# A Nanobody Against NADH-Quinone Oxidoreductase Subunit F

A helix-borne tyrosine, able both to pack and to hydrogen-bond, marks the site on this target, NADH-quinone oxidoreductase subunit F from the Terrabacteria group. All structures and binding outcomes here are computed by a model, not measured.

Target sequence: MDINVCIGSACHLKGSYDVIKEFQKLLKEYNLEDKITLKGAFCLNHCVEAVSTKIDNEKVISMTPEKVKPLLEEIAKEHKWNI

Starting nanobody: QVQLVESGGGLVQAGGSLRLSCAASGIGPDFHVMAWYRQDPGKQRALVARIVGETLPGYDDSVKGRFTISRDNAKNTVHLQMNSLKPEDTAVYYCNAEDVERGQDYWGQGTQVTVSS

Co-folded model of the target and the binder:
């Protein structure tokens, strides 16, 4: 499973950095590093309120650091992964 | 004072390789985002590759699979390995460092890359 975080927008670079750090932290804490691959992606250069994130081939969603934990818990529940 | 100095540019035949280096000084070991931009003749600077921390790179689609960004925090350097070069890659390449906490970025002077047919 791939999670792609937009790192191409200068307007949201602080947000992208913070989202990536939270993903890296929780993937390690939940032992998901062998199941989920975090990737950087370039998106269209838009100034938006939140960090664009794409899970595999699904729709682009808006992400913030505080949304990372609920997202990973939902994914783990759907796949019946123990965390 | 923050200073970025690019090197490794030059003239190369199509299909060749170059390795760009960027030596950073006056930035701390916690400088979180480094990037390479390019400026084509008569155009604005465009983002080519970015690395967040030491481990998370991203690339423009036009260079994906050919270029590799890497970073060595111990030496305060960032590199761009450019393989399978095309004439369309001809540009001035700029190193960029972003201080995400202060909202400031810094630029080097640029290094010319020329790819001949």
């Amino acid at each position: 499973m791939d999670i792609n975080v937009c790192i191409g927008s200068a307007c949201h670079l602080k947000g992208s950095y913070d989202v990536i750090k939270e993903f890296q932290k929780l993937l390690k804490e939940y032992n998901l590093e062998d199941k989920i691959t975090l990737k950087g992606a370039f998106c269209l250069n838009h100034c938006v309120e939140a960090v664009s994130t794409k899970i595999d081939n699904e729709k682009v969603i808006s992400m913030t650091p505080e949304k990372v934990k609920p997202l990973l818990e939902e994914i783990a529940k759907e796949h019946k992964w123990n965390i | 004072q923050v200073q970025l100095v690019e090197s490794g540019g030059g003239l190369v035949q199509a299909g060749g390789s170059l390795r760009l280096s960027c030596a950073a000084s006056g930035i701390g070991p916690d400088f979180h985002v480094m990037a390479w931009y390019r400026q084509d003749p008569g155009k604005q600077r465009a983002l080519v590759a970015r690395i967040v921390g030491e481990t998370l790179p991203g690339y423009d689609d036009s260079v994906k699979g050919r270029f590799t960004i890497s970073r060595d925090n111990a030496k305060n350097t960032v590199h761009l390995q450019m393989n399978s070069l095309k004439p369309e890659d001809t540009a001035v390449y700029y190193c960029n460092a972003e201080d995400v906490e202060r909202g400031q970025d810094y630029w080097g002077q640029g290094t010319q890359v020329t790819v001949s047919s």

Numbering is sequential along each chain. Initially, the nanobody's CDR1 and CDR3 loops meet that tyrosine, target Y17, and nearby L13, while CDR2 covers the hydrophobic target residues I7, I20 and F42. Each candidate mutates the reference, the best nanobody so far, and its mutations carry forward only if it becomes the new reference.

## Candidate 1

Problem: What do R50N and Y59H do in CDR2?

Solution: Predicted binding is far weaker, with no reliable placement. The original R50 hydrogen-bonds to the target's I7 backbone and lies against I7, L13 and F42, a reach asparagine probably lacks. Binder Y59 only grazes target F42.

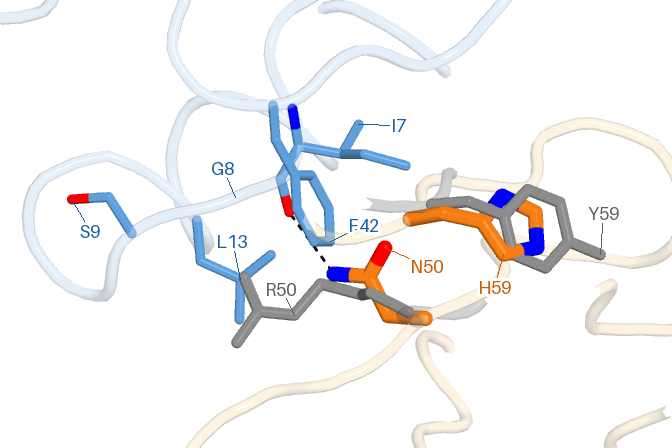
R50N and Y59H near target I7, L13 and F42, with old side chains gray, new ones orange and target residues blue. Only one of the repeated predictions is pictured each time, with dashes for its possible hydrogen bonds; the text goes by what most predictions agree on, which may be fewer bonds.

## Candidate 2

Problem: How do G58Y and Y59L in CDR2 fare with V100S in CDR3?

Solution: By the model, this candidate is much less likely to bind, and its position is uncertain. Tyrosine may crowd target I7, G40 and F42, while serine replaces a hydrophobic partner of target L13, K14 and Y17.

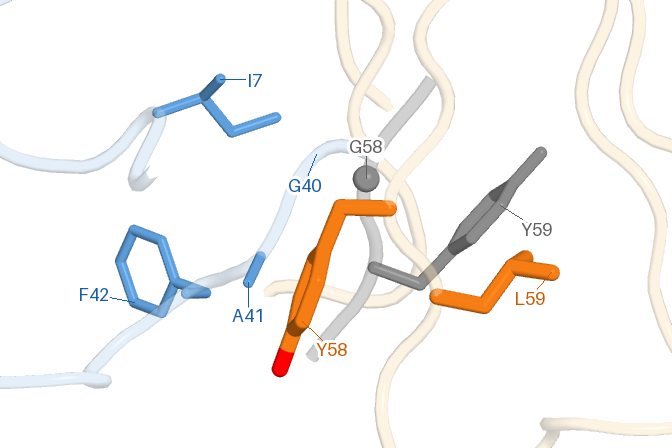
G58Y and Y59L beside target I7, G40, A41 and F42.

## Candidate 3

Problem: What follows from R50M and V52T in CDR2?

Solution: The pair is predicted to be strongly deleterious, leaving no trustworthy complex. Methionine cannot supply arginine's side-chain hydrogen bond, and threonine adds polarity where valine meets target I7, Y17 and I20. Either could be responsible.

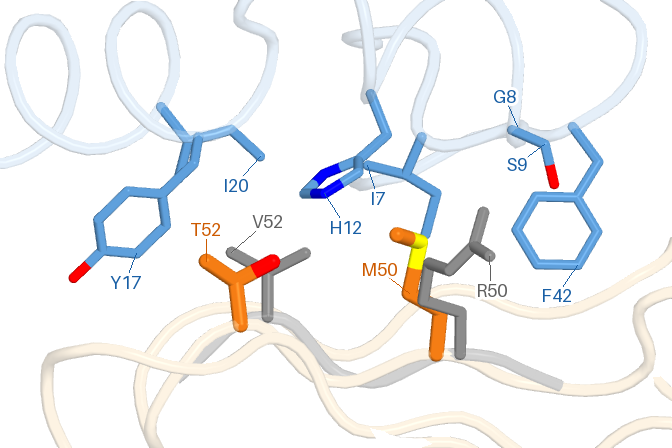
R50M and V52T with target I7, Y17, I20 and F42.

## Candidate 4

Problem: How do R50Y, L56R and E101L affect binding?

Solution: They are expected to reduce affinity sharply, and no dependable arrangement emerges. Besides replacing R50, they put a charge where leucine rests on target I20, L38, K39 and G40, and remove CDR3's salt bridge to target K14.

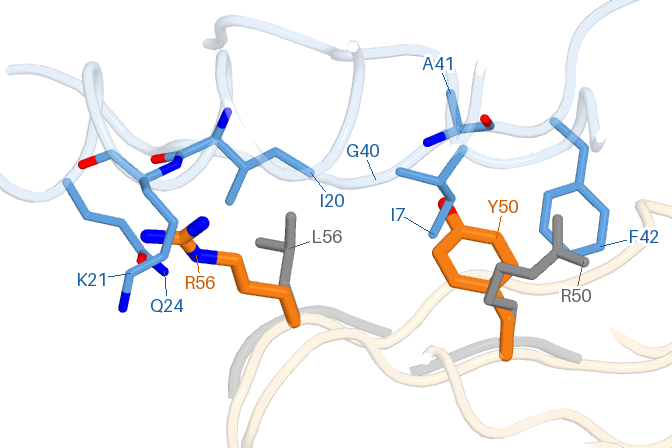
L56R and R50Y, laid onto the reference pose, near target I7, I20, Q24 and F42.

## Candidate 5

Problem: What happens with V52L, G58V and Y59E, all in CDR2?

Solution: The candidate is predicted to bind worse. V58 gains packing against target I7, G40, A41 and F42, but L52 loses target I20, R50 loses target F42, and L56 loses target G40. The added bulk may displace the loop.

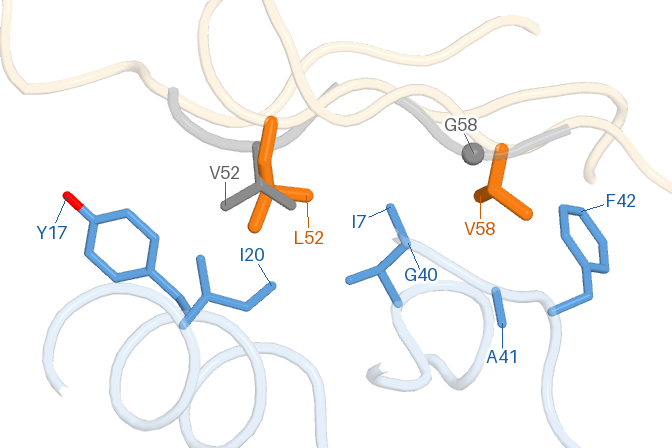
V52L and G58V among target I7, Y17, I20 and F42.

## Candidate 6

Problem: What is the effect of P57R and Y59M in CDR2?

Solution: Predicted binding is much weaker, and the model cannot place the nanobody confidently. P57 only brushes target I7 and G40, as Y59 does target F42, so contacts explain little. Proline may help shape the loop.

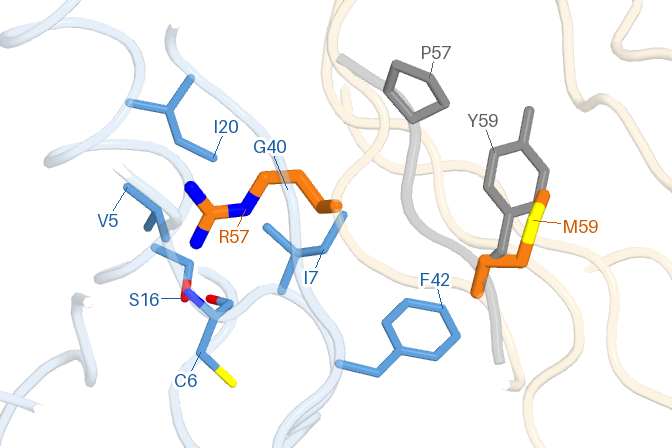
P57R and Y59M, overlaid on the reference pose, near target I7, G40 and F42.

## Candidate 7

Problem: How does the nanobody respond to G58V, Y59K and E101D?

Solution: It is far less likely to bind, by the model, and finds no convincing orientation. Aspartate keeps the charge but may fall short of target K14, while valine and lysine alter bulk and charge near target F42.

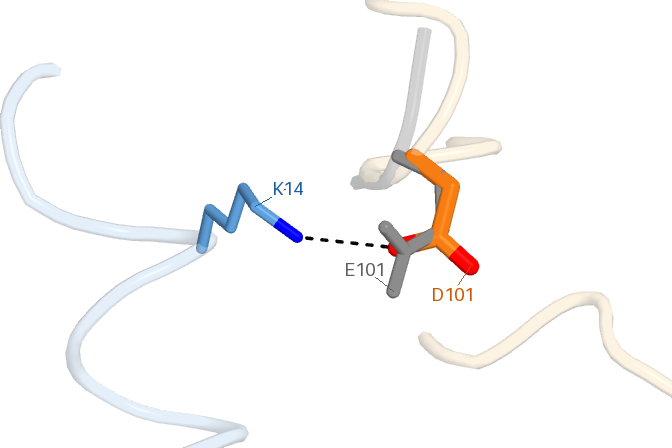
E101D beside target K14.

## Candidate 8

Problem: What comes of pairing R50M with E98V in CDR3?

Solution: A large loss of affinity is expected, with the binding geometry unresolved. Both original side chains lie against target L13. Their replacements are hydrophobic, suggesting that greasiness alone cannot substitute for their shape and polar groups.

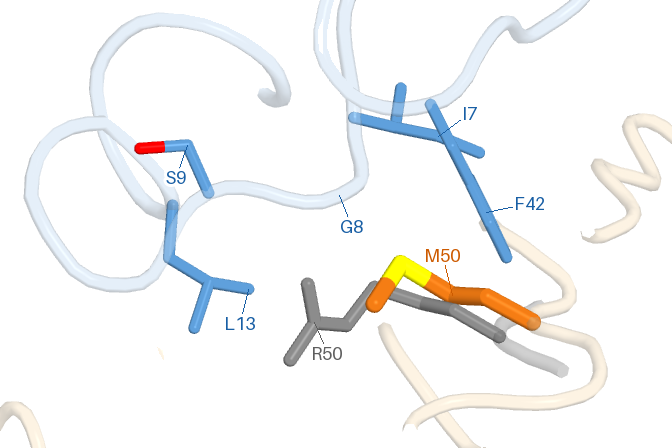
R50M near target I7, L13 and F42.

## Candidate 9

Problem: How do V33Y in CDR1 and V52T in CDR2 fare?

Solution: Together they are predicted to be deleterious. Y33 keeps valine's contact with target L13 and hydrogen-bonds to the target backbone at L13 and Y17, while binder T55 bonds to target Q24. However, T52 loses target I7, E98 loses target L13, and V100 loses target Y17. The lost packing may outweigh the new bonds.

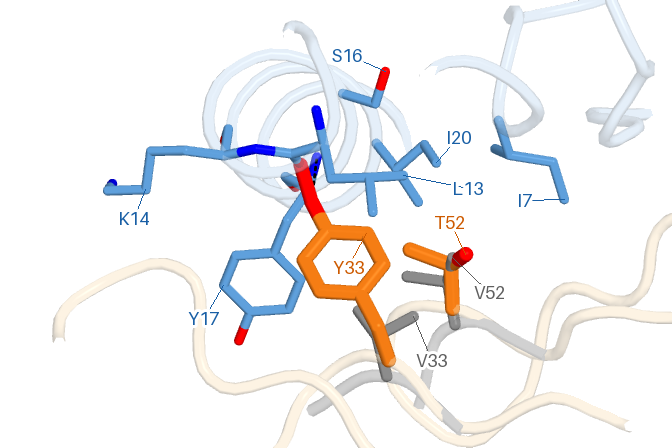
V52T and V33Y with target I7, L13, Y17 and I20.

## Candidate 10

Problem: What do Y59V and E101P change?

Solution: Predicted binding is weaker. Valine skims target F42 much as tyrosine does, whereas proline gives up the salt bridge to target K14. That loss, or a constrained CDR3 backbone, may contribute.

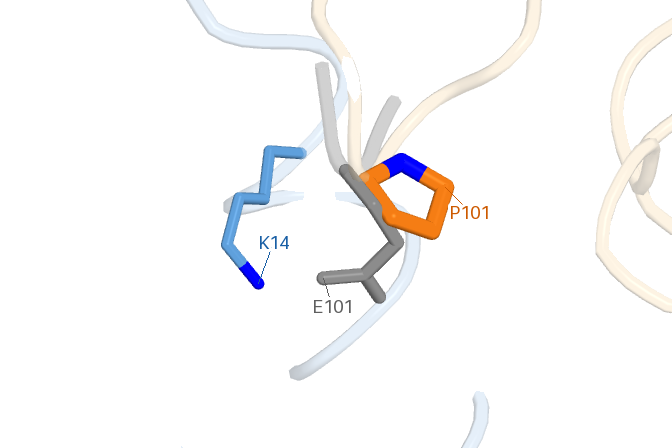
E101P beside target K14.

## Candidate 11

Problem: What follows from H32T in CDR1 and G58A in CDR2?

Solution: This candidate is predicted to bind better and becomes the reference. T32 gives up histidine's packing and hydrogen bond with target Y17, but the backbone of binder F31 now bonds to that tyrosine. A58 settles against target I7, G40, A41 and F42, a patch glycine hardly reaches. A methyl group may fit where valine or tyrosine crowds, though neither mutation is tested alone.

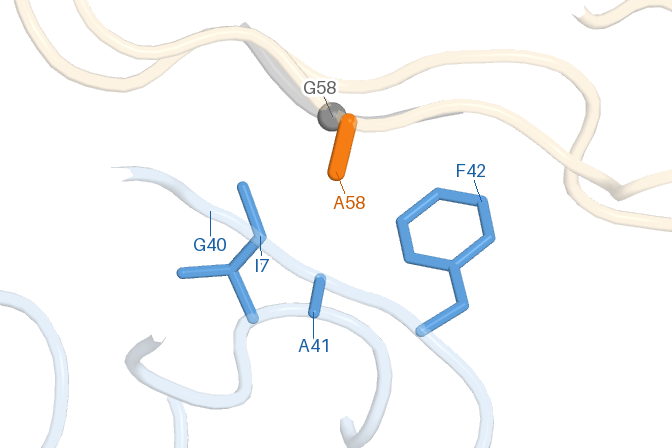
G58A beside target I7, G40, A41 and F42.

## Candidate 12

Problem: How do F31R in CDR1 and T55D and L56I in CDR2 affect binding?

Solution: They are expected to enhance affinity, and this becomes the reference. R31 keeps the backbone bond and packing with target Y17 and adds a salt bridge to target D18, despite the like charge of target K14 nearby. D55 hydrogen-bonds to target Q24, which threonine only brushes, and binder V33 gains target Y17.

I56 holds target I20 and L38 but releases K39 and G40, and binder E101 loses its salt bridge. The new polar pairings plausibly outweigh these costs.

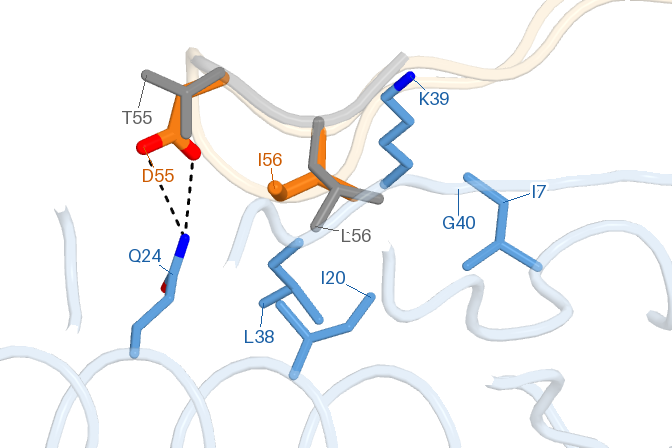
L56I and T55D near target I20, Q24 and L38.

## Candidate 13

Problem: What happens with R50Y and V100G?

Solution: Predicted binding is far weaker, without a credible docked structure. A rigid ring probably cannot reproduce arginine's bond to the target's I7 backbone, and glycine offers no side chain to target L13, K14 and Y17.

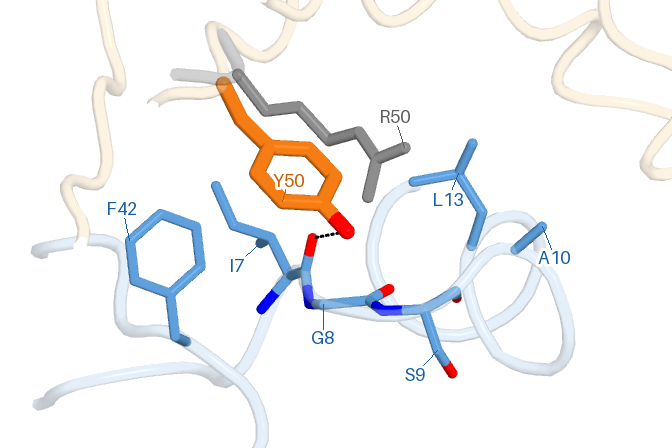
R50Y near target I7, L13 and F42.

## Candidate 14

Problem: What is the effect of P57Q and E101R?

Solution: The candidate is less likely to bind, by the model. Position 57 stays marginal, R101 loses glutamate's faint contact with target K14, and binder V33 slips off target Y17. Repulsion between arginine and that lysine may play a part.

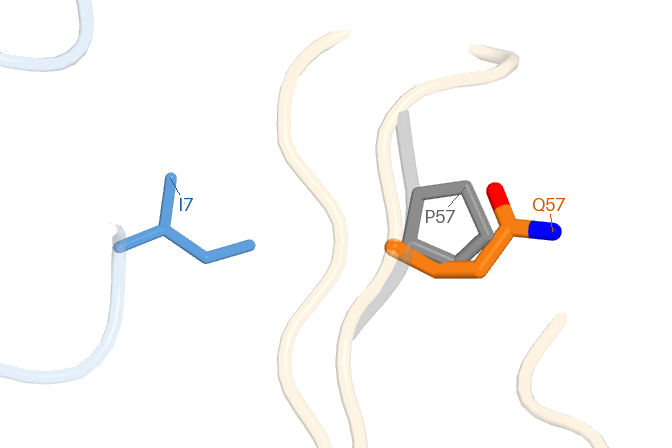
P57Q beside target I7.

## Candidate 15

Problem: How do R31I, T32N and P57V fare?

Solution: The combination is predicted to bind worse. N32 gains a hydrogen bond to target Y17, V57 pairs backbones with target G40, and E101 regains its bridge to target K14. Yet I31 abandons target Y17 and D18, and binder V33, D55 and D60 lose target Y17, Q24 and F42 respectively. These losses apparently count for more.

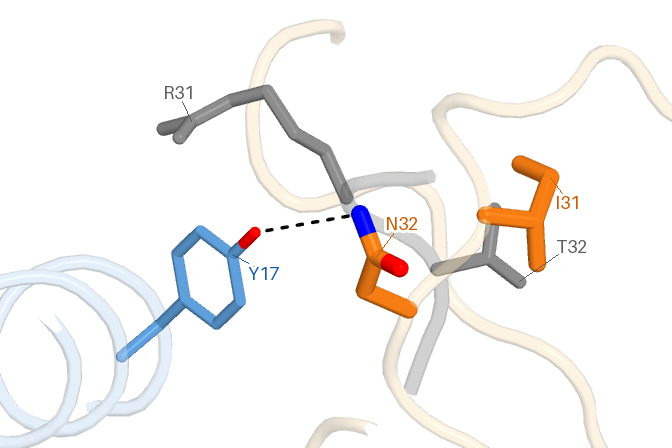
R31I and T32N near target Y17, with the old binder laid onto the new pose.

## Candidate 16

Problem: What do R50W, P57V and E98D do?

Solution: They are predicted to be highly deleterious. Tryptophan covers target I7, G8 and L13 but lacks arginine's bond to the target backbone and its contact with F42. D98 retains target L13, and V57 remains peripheral. Binder V33, L47 and V52 lose target Y17, G8 and I7 respectively, suggesting that the large ring shifts the interface.

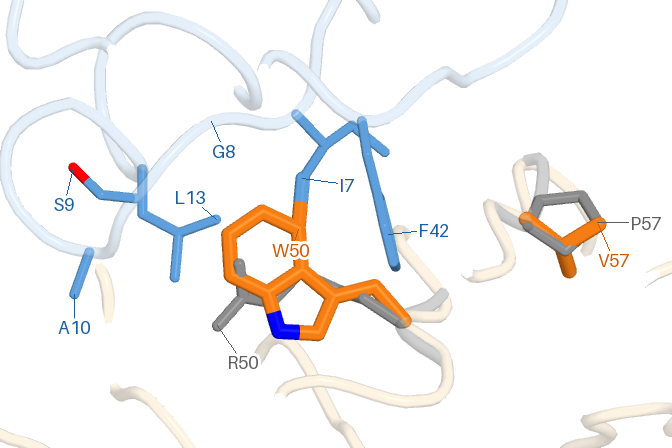
R50W and P57V with target I7, G8, L13 and F42.

## Candidate 17

Problem: What results from G53K in CDR2 with E98M and V100Y in CDR3?

Solution: Affinity is expected to fall steeply. K53 reaches target Y17, M98 keeps target L13, and R50 gains a bond to the target's G8 backbone. However, Y100 loses target L13, and R31 loses target Y17 and D18. Extra bulk around the target tyrosine may displace CDR1.

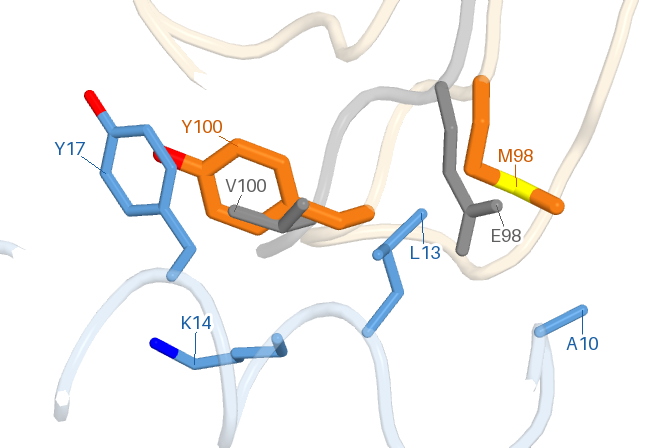
V100Y and E98M near target L13, K14 and Y17.

## What the target wants

Candidate 12 is the best design, carrying F31R, H32T, T55D, L56I and G58A. It is predicted to bind far better than the start, with moderate confidence in the interface.

Final sequence: QVQLVESGGGLVQAGGSLRLSCAASGIGPDRTVMAWYRQDPGKQRALVARIVGEDIPAYDDSVKGRFTISRDNAKNTVHLQMNSLKPEDTAVYYCNAEDVERGQDYWGQGTQVTVSS

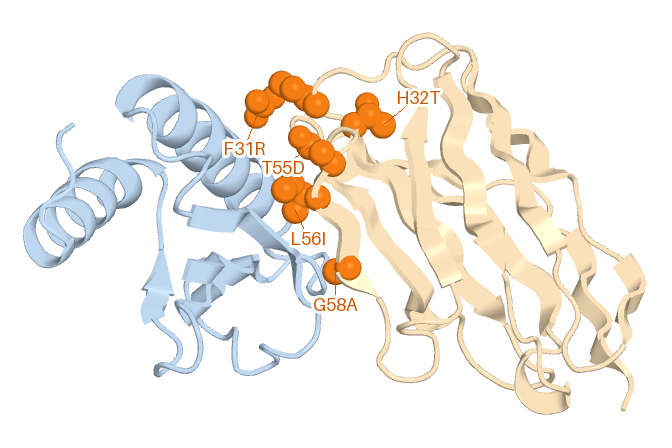
The final complex, with the target pale blue, the binder pale orange and side chains that differ from the start as orange spheres.

The predictions favor arginine at binder position 50, where it combines packing with a bond to the target's I7 backbone. They also favor compact hydrophobic side chains: V33 and V100 on target L13 and Y17, V52 and I56 around target I20, and A58 against target I7 and F42. Binder E98 adds contact with target L13, as framework L47 and D60 do with target F42. Along the target helix, polar partners are preferred: R31 for target Y17 and D18, and D55 for target Q24.

The predictions disfavor replacing R50, enlarging positions 33, 52 or 100, shrinking V100, making V52 polar, or exceeding alanine at 58. Candidates altering P57, Y59, E98 or E101 also lose ground. Because mutations always come in groups, these preferences are inferred, but new contacts repeatedly fail to improve predicted binding when they disturb the packing around target I7, L13 and Y17.